The target is a bacterial transcriptional regulator, or possibly one domain of it. The site in question spans helical surface, a little strand and nearby loops, and mixes acidic with basic side chains.

Target sequence: MKLKYVRESEVLKALAHPVRLQMVEIITSLREDECSVSTIQKKLGMPQSTVSQHLQILRNKGIIEGNKRKAAICYRVKDRYAKEILRMLTGS

Starting antibody Fv: VH: QVQLLESGAELARPGASVKLSCKASGYTFTDYSMQWVRQRPGQGLEWIGAIYLRSGNIRYSQKFKGKATLTADTSSSTASMQLSSLASEDSAVYYCARLAGENDYWGQGTSVTVSS VL: DIQMTQSPSSLSASLGGKVTITCKANQDIIVDLAWYQHKPGKGPRLLIYYAKLLKSGISSRFSGSGSGRDYSFSISNLEPEDAATYYCLQSYGYPDTFGGGTKLEIK

In silico complex, binder last:
Amino acid sequence: MKLKYVRESEVLKALAHPVRLQMVEIITSLREDECSVSTIQKKLGMPQSTVSQHLQILRNKGIIEGNKRKAAICYRVKDRYAKEILRMLTGS
Amino acid sequence: QVQLLESGAELARPGASVKLSCKASGYTFTDYSMQWVRQRPGQGLEWIGAIYLRSGNIRYSQKFKGKATLTADTSSSTASMQLSSLASEDSAVYYCARLAGENDYWGQGTSVTVSS
Amino acid sequence: DIQMTQSPSSLSASLGGKVTITCKANQDIIVDLAWYQHKPGKGPRLLIYYAKLLKSGISSRFSGSGSGRDYSFSISNLEPEDAATYYCLQSYGYPDTFGGGTKLEIK
Repeated sequence: MKLKYVRESEVLKALAHPVRLQMVEIITSLREDECSVSTIQKKLGMPQSTVSQHLQILRNKGIIEGNKRKAAICYRVKDRYAKEILRMLTGS
Repeated sequence: QVQLLESGAELARPGASVKLSCKASGYTFTDYSMQWVRQRPGQGLEWIGAIYLRSGNIRYSQKFKGKATLTADTSSSTASMQLSSLASEDSAVYYCARLAGENDYWGQGTSVTVSS
Repeated sequence: DIQMTQSPSSLSASLGGKVTITCKANQDIIVDLAWYQHKPGKGPRLLIYYAKLLKSGISSRFSGSGSGRDYSFSISNLEPEDAATYYCLQSYGYPDTFGGGTKLEIK
């Protein structure tokens, strides 16, 4: 018997951290012309190494995607389930 | 050096239209949005809208829908705003701006005066 | 729309003093708030971004703080050149919205 909620469980596990939830909220609010790595660091006030570790977790689970733009990586949220979870949490 | 150079002052009659321009230099024009802000005499700053040059998406404050039309010409690195059906309430200084966190740049402002 | 309530609308203060201006949002704006100085005949000048970060080249006499819905801006050791109108701006949600402004006079 195949388990029904494998993808959903992976998304929930990746989001079960206050830093990663805040990161997804920040990334979701980014404007089209914003590069997200520097913005996330500045808004969170956390070391680059900490931010990079959490971004890698979100990227590895397919919640966000990064597009290289010159010397920077610009992230956006790609997982639709993650988007819905954030809408529920923020009341949007 | 990033520069935003706005067109010269405008004097118009009620009911007319004017087109304000903002020429950008010193950066890759299509990498950033261009935003527009106004200040009426004795009033505060008001956000009008933004044009996102990579996608072509445009956002307006509800107050300015139908009043302002944002366009851009990437070959000349020029953003423009047309104001239609001018009334005395449209008399203001209009700014173009590239608002990107710490990399903020503003034009010098264009005065629009609507009088009968 | 996100409403920004800025107070006070005007104030008068002495050279060498300190003033504090506040902006309150009607929802969480996740530190997506800037503080501007605006003088007649010039474009607005960015002082503080992301609630508390000082723009390069701006005097450390200017400071910002806050999170969530509540934000503060302060100027210490007031100088004559600080006479201006100050605005907060939220850029968290469309449309961007300015506070109503605070006109600062130096006695």

All structures and outcomes here come from prediction, with nothing measured in an assay. Numbering runs sequentially along each chain, and each round is compared with the best design so far.

Problem: What does heavy-chain A100L do in CDR-H3?

Solution: The design ranks higher, and the substitution is kept. Alanine made no steady contact, whereas leucine lies against target D33 and E34, and heavy-chain Y52 now also meets D33. The added packing probably outweighs a lost backbone hydrogen bond from heavy-chain D31 to target R69.

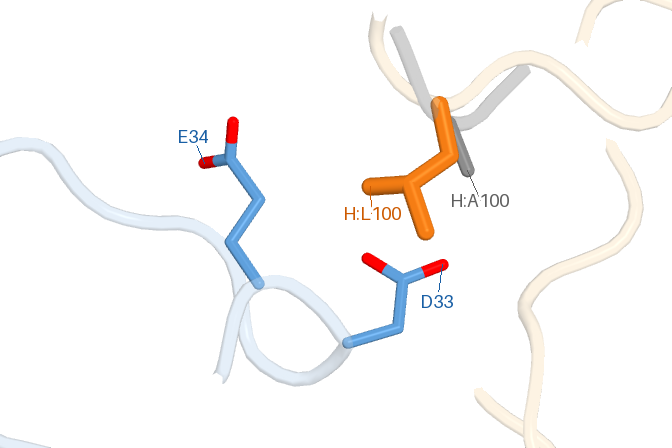
Heavy-chain A100L beside target D33 and E34, with the old side chain gray, the new one orange and target residues blue. Here and below, any dashes link polar atoms that lie close in one sampled model; the text goes by what most predictions agree on, which may be fewer bonds.

Problem: How do light-chain D32S in CDR-L1 and L53Y in CDR-L2 fare together?

Solution: Predicted binding is stronger, and both carry forward. Serine replaces a salt bridge to target K43 with a hydrogen bond. Tyrosine keeps leucine's packing against target K42 and hydrogen-bonds to its backbone, while light-chain Y49 also bonds to K42. Neutral hydroxyls seem to suit these lysines, though this round cannot divide the credit.

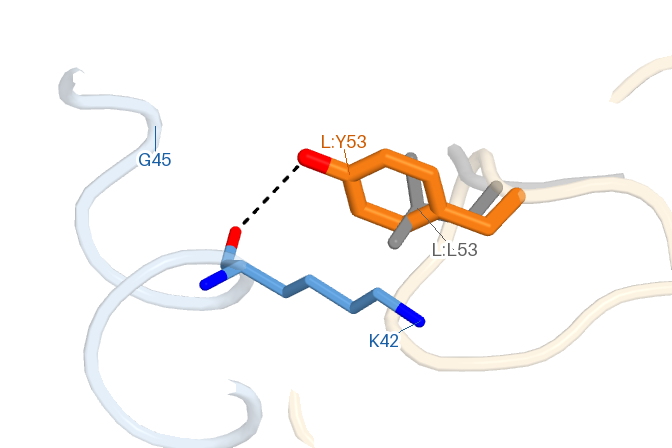
Light-chain L53Y with target K42 and G45.

Problem: What follows from light-chain Y53L with light-chain Y94E in CDR-L3?

Solution: Predicted binding is essentially unchanged, so neither is kept. Leucine still rests on target K42, but the hydrogen bonds from light-chain positions 49 and 53 disappear. Glutamate preserves tyrosine's packing against target R31 and adds a salt bridge. The changes may cancel, or each may matter little.

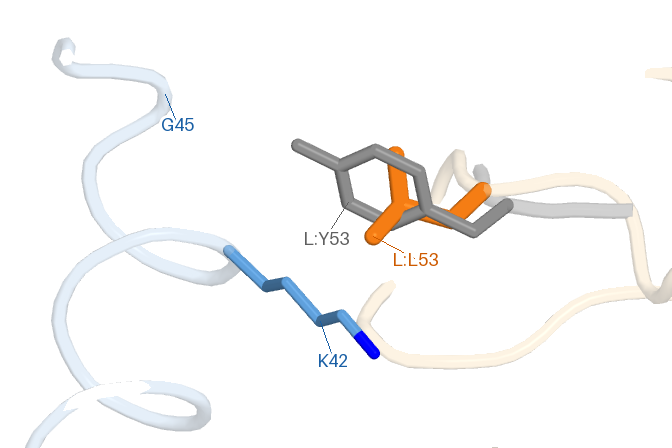
Light-chain Y53L near target K42 and G45.

Problem: What happens with light-chain D96S in CDR-L3?

Solution: The design ranks far lower. Aspartate formed a salt bridge with target R31, and with serine no reliable binding arrangement emerges. That charge pair probably anchors the interface.

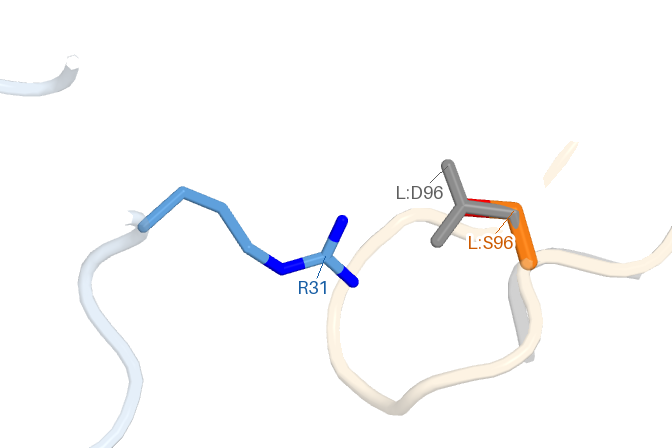
Light-chain D96S near target R31, overlaid on the earlier pose.

Problem: Does light-chain I30L in CDR-L1 make a difference?

Solution: It is predicted to be tolerated, with no gain, and isoleucine stays. These similarly sized hydrophobic side chains both pack against target E25 and I26. A new hydrogen bond from heavy-chain Y32 to target K70 brings no evident benefit.

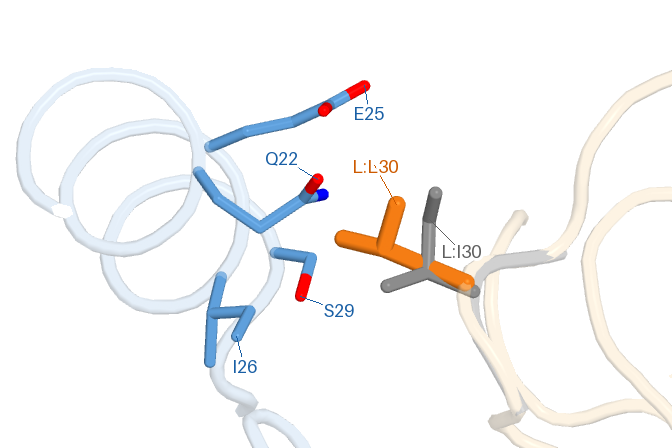
Light-chain I30L among target Q22, E25, I26 and S29.

Problem: What comes of pairing heavy-chain Y32D in CDR-H1 with light-chain Y92H in CDR-L3?

Solution: Predicted binding is much weaker. The heavy-chain tyrosine only grazed target D33, and the light-chain one lay against target S29. The variant cannot be placed with confidence. Repulsion between the new aspartate and D33 is plausible, but either substitution could be responsible.

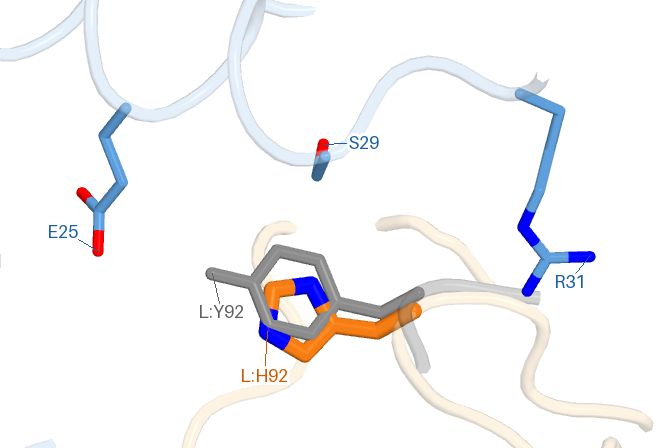
Light-chain Y92H near target E25, S29 and R31, overlaid on the earlier pose.

Problem: How does the design respond to heavy-chain R54F in CDR-H2 plus light-chain I30F?

Solution: The pair is predicted to be severely damaging. Arginine packed against target R69 despite their like charges, and isoleucine against target E25 and I26. With no dependable model of the new complex, crowding by either ring is only a guess.

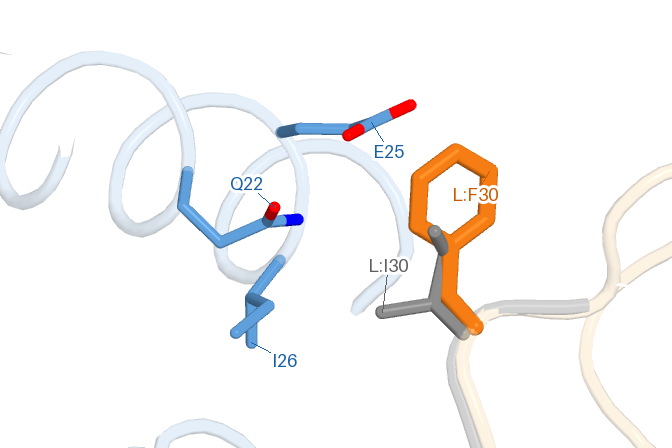
Light-chain I30F near target Q22, E25 and I26, overlaid on the earlier pose.

Problem: What is the effect of light-chain G93E in CDR-L3?

Solution: The design ranks about level, and glycine remains. Like glycine, glutamate merely brushes target R31, forming no salt bridge. Heavy-chain E102 loses its salt bridge to target K42 at no apparent cost.

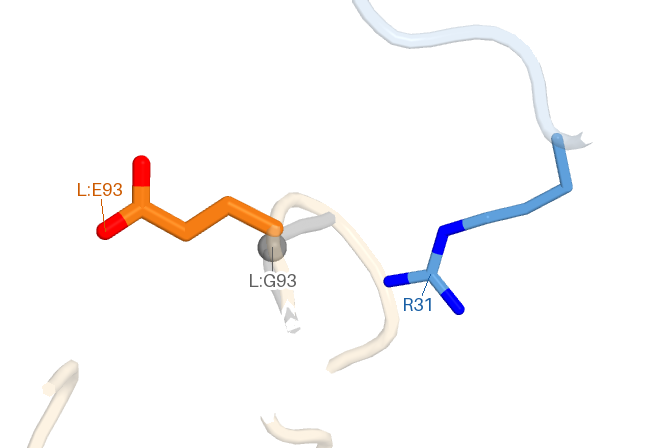
Light-chain G93E beside target R31.

Problem: What about heavy-chain S33A in CDR-H1?

Solution: Predicted binding is sharply reduced. Serine hydrogen-bonded to target D33 through both side chain and backbone, and alanine yields no convincing complex. Since only a hydroxyl is removed, its bond to D33 looks central.

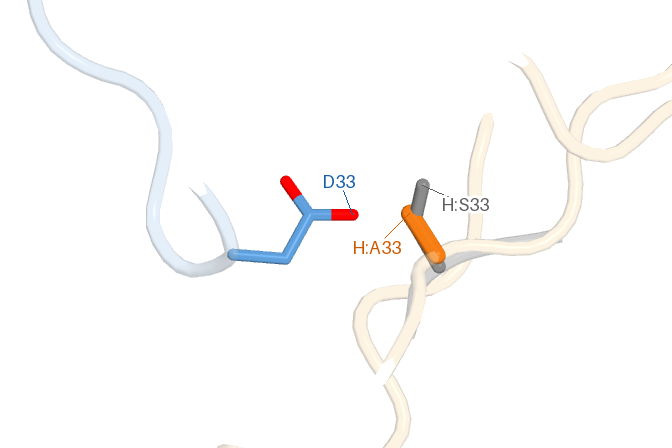
Heavy-chain S33A near target D33, overlaid on the earlier pose.

Problem: Where do heavy-chain G101S in CDR-H3 and light-chain G93K leave the design?

Solution: Predicted binding is improved, and both join the best design so far. Serine, like the glycine before it, makes no steady contact. Lysine only skims target R31, as glycine did, and now target S92. Light-chain Y50 gains a hydrogen bond to target T39. Direct contacts explain little, though replacing glycines may steady the loops.

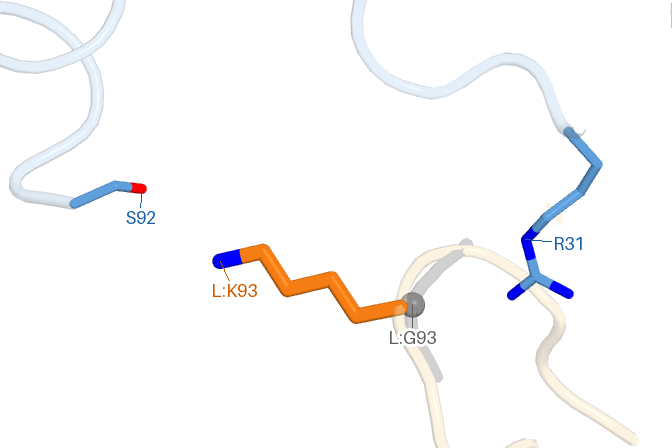
Light-chain G93K with target R31 and S92.

Problem: How does light-chain Y50E in CDR-L2 perform alongside light-chain Y92H?

Solution: The modelled interaction gets weaker. Light-chain Y50 hydrogen-bonded to target E34 and T39 and packed against T39, K42 and K43. Glutamate retains only K43, adding a salt bridge there, and sits near the like charge of E34. Histidine loosens the contact with target S29. Either loss could contribute.

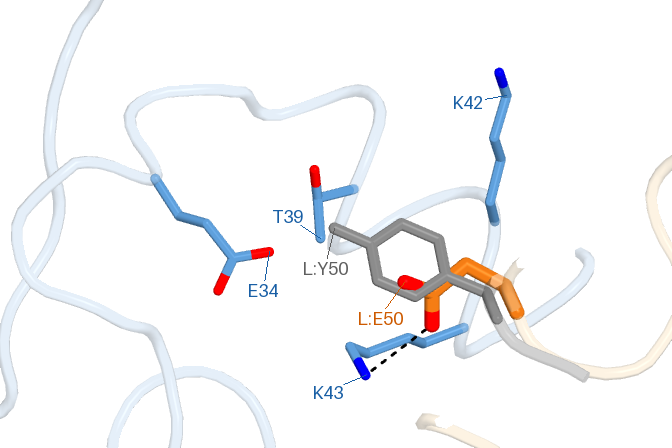
Light-chain Y50E among target E34, T39, K42 and K43.

Problem: What results from light-chain Y53F with light-chain D96E?

Solution: The ranking hardly moves, and neither is adopted. Phenylalanine packs against target K42 without tyrosine's hydrogen bond, and glutamate preserves the salt bridge to target R31. Other contacts rearrange, notably around target E34. Either acid appears serviceable at light-chain 96.

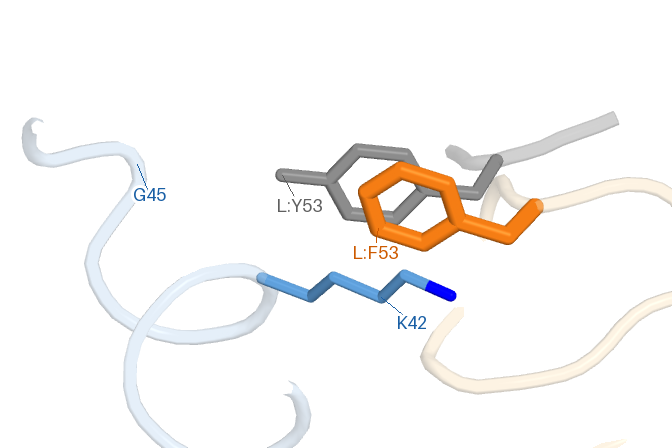
Light-chain Y53F beside target K42 and G45.

Problem: What does light-chain V31E do in CDR-L1?

Solution: The design ranks much lower. Valine packed against target K43, and although glutamate could in principle pair with that lysine, no trustworthy pose appears. The position may need nonpolar contact with the lysine's hydrocarbon stem.

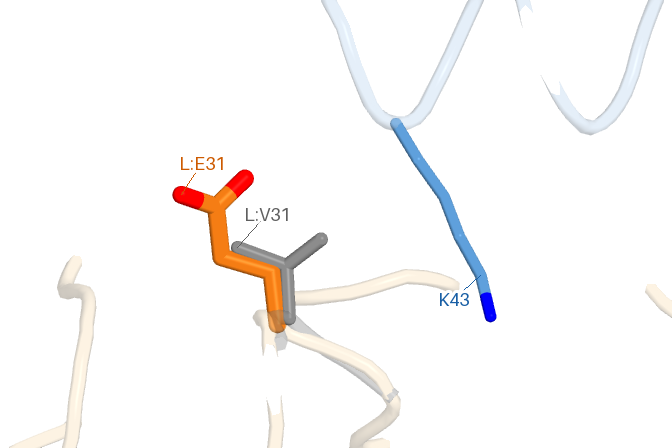
Light-chain V31E near target K43, overlaid on the earlier pose.

Problem: How do heavy-chain R54D and S55R work out in CDR-H2?

Solution: The modelled interaction gets far weaker. Aspartate loses arginine's contact with target R69, while the new arginine turns serine's hydrogen bond to target E32 into a salt bridge. Heavy-chain N57 stops packing against E32, though heavy-chain S101 gains bonds to target E34. Better charge matching apparently cannot make up for the altered fit.

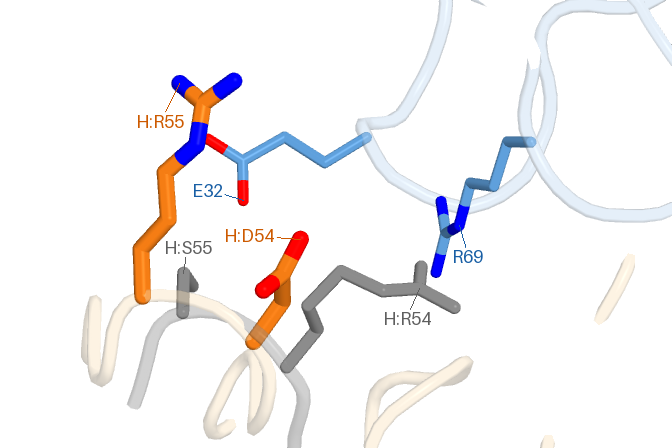
Heavy-chain R54D and S55R with target E32 and R69.

Problem: What if heavy-chain Y32K accompanies light-chain V31E?

Solution: Predicted binding is greatly reduced. The tyrosine had lightly touched target D33, the valine had rested on target K43, and the variant's placement is uncertain. Light-chain V31E caused a large drop alone, so little can be inferred about the lysine.

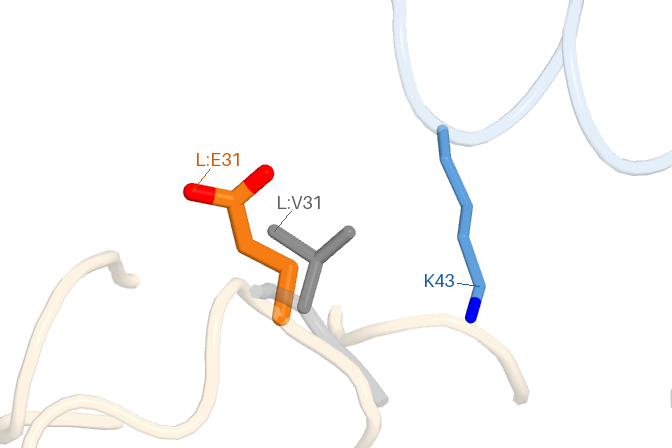
Light-chain V31E beside target K43, overlaid on the earlier pose.

Problem: How does heavy-chain S55Y fare?

Solution: It is predicted to be highly damaging. Tyrosine packs against target E32 but forfeits serine's hydrogen bond. Heavy-chain Y52 and N57 also lose packing against target D33 and E32, respectively. Together with the arginine variant, this suggests room for only a small polar residue.

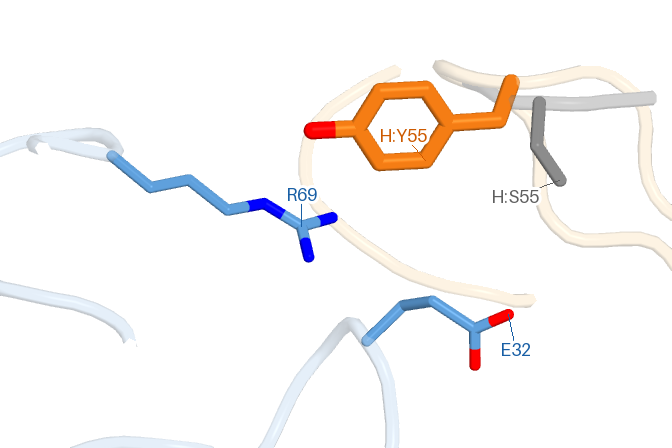
Heavy-chain S55Y with target E32 and R69.

Problem: What follows heavy-chain T28Y in CDR-H1 combined with light-chain D96W?

Solution: Predicted binding is far weaker. Tyrosine, like threonine, scarcely reaches target K70. Tryptophan packs against target R31 without the salt bridge, and heavy-chain contacts with target E32, D33 and K70 are lost, despite a new backbone bond to R31. Given the serine and glutamate variants at light-chain 96, the missing charge is the likelier cause.

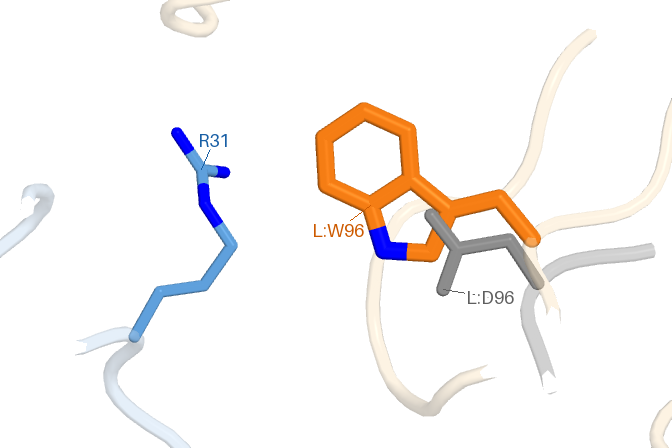
Light-chain D96W beside target R31.

Problem: What does light-chain Y53L do by itself?

Solution: Predicted binding is about the same, and tyrosine stays. Leucine keeps the packing against target K42, while the hydrogen bonds from light-chain 49 and 53 vanish. They seem dispensable, suggesting that light-chain D32S drove the earlier paired gain and that light-chain Y94E did little.

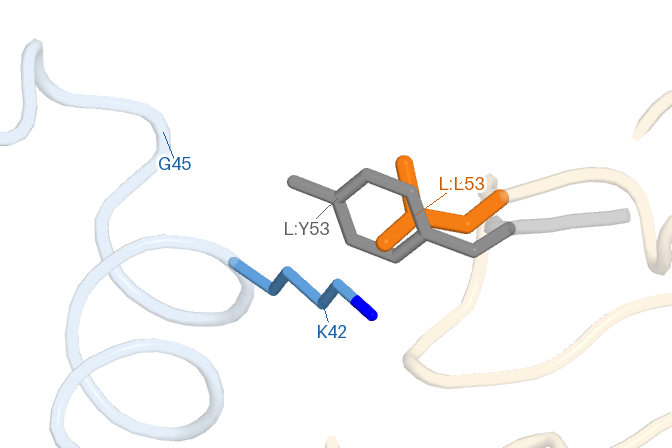
Light-chain Y53L with target K42 and G45.

The best design overall carries heavy-chain A100L and G101S with light-chain D32S, L53Y and G93K. It ranks far higher than the start, and its interface is predicted with confidence.

Final sequence: VH: QVQLLESGAELARPGASVKLSCKASGYTFTDYSMQWVRQRPGQGLEWIGAIYLRSGNIRYSQKFKGKATLTADTSSSTASMQLSSLASEDSAVYYCARLLSENDYWGQGTSVTVSS VL: DIQMTQSPSSLSASLGGKVTITCKANQDIIVSLAWYQHKPGKGPRLLIYYAKYLKSGISSRFSGSGSGRDYSFSISNLEPEDAATYYCLQSYKYPDTFGGGTKLEIK

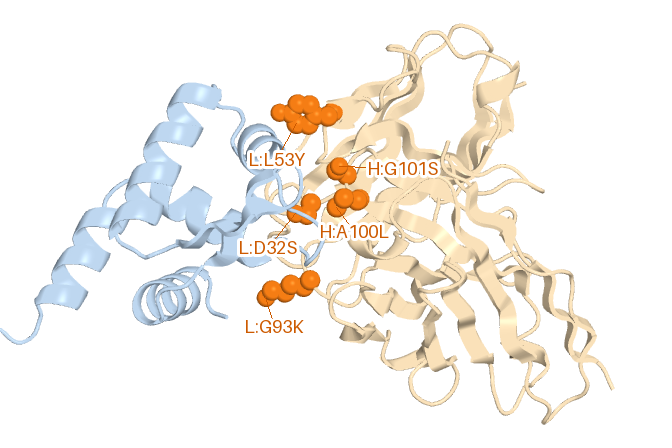
The whole final complex, with the target pale blue, the binder pale orange and side chains that differ from the start as orange spheres.

The predictions favor a binder that grips the target loop from R31 to E34. Target R31 wants an acid at light-chain 96, and target D33 a serine hydroxyl at heavy-chain 33. Target E32 suits a small hydrogen-bonding residue at heavy-chain 55, while leucine at heavy-chain 100 adds packing across target D33 and E34.

Around target T39, K42 and K43, the favored partners are uncharged: valine at light-chain 31, probably serine at light-chain 32, and tyrosine at light-chain 50. Light-chain 53 accepts leucine or an aromatic ring, and light-chain 30 either isoleucine or leucine against target E25 and I26.

The predictions argue against removing the light-chain 96 charge or the heavy-chain 33 hydroxyl, enlarging heavy-chain 55, or placing glutamate at light-chain 31. Replacing heavy-chain Y32 or R54, or light-chain Y50 or Y92, also warrants caution, though these were only changed in pairs. On this surface, a nearby opposite charge is not reason enough to give up an existing packing contact.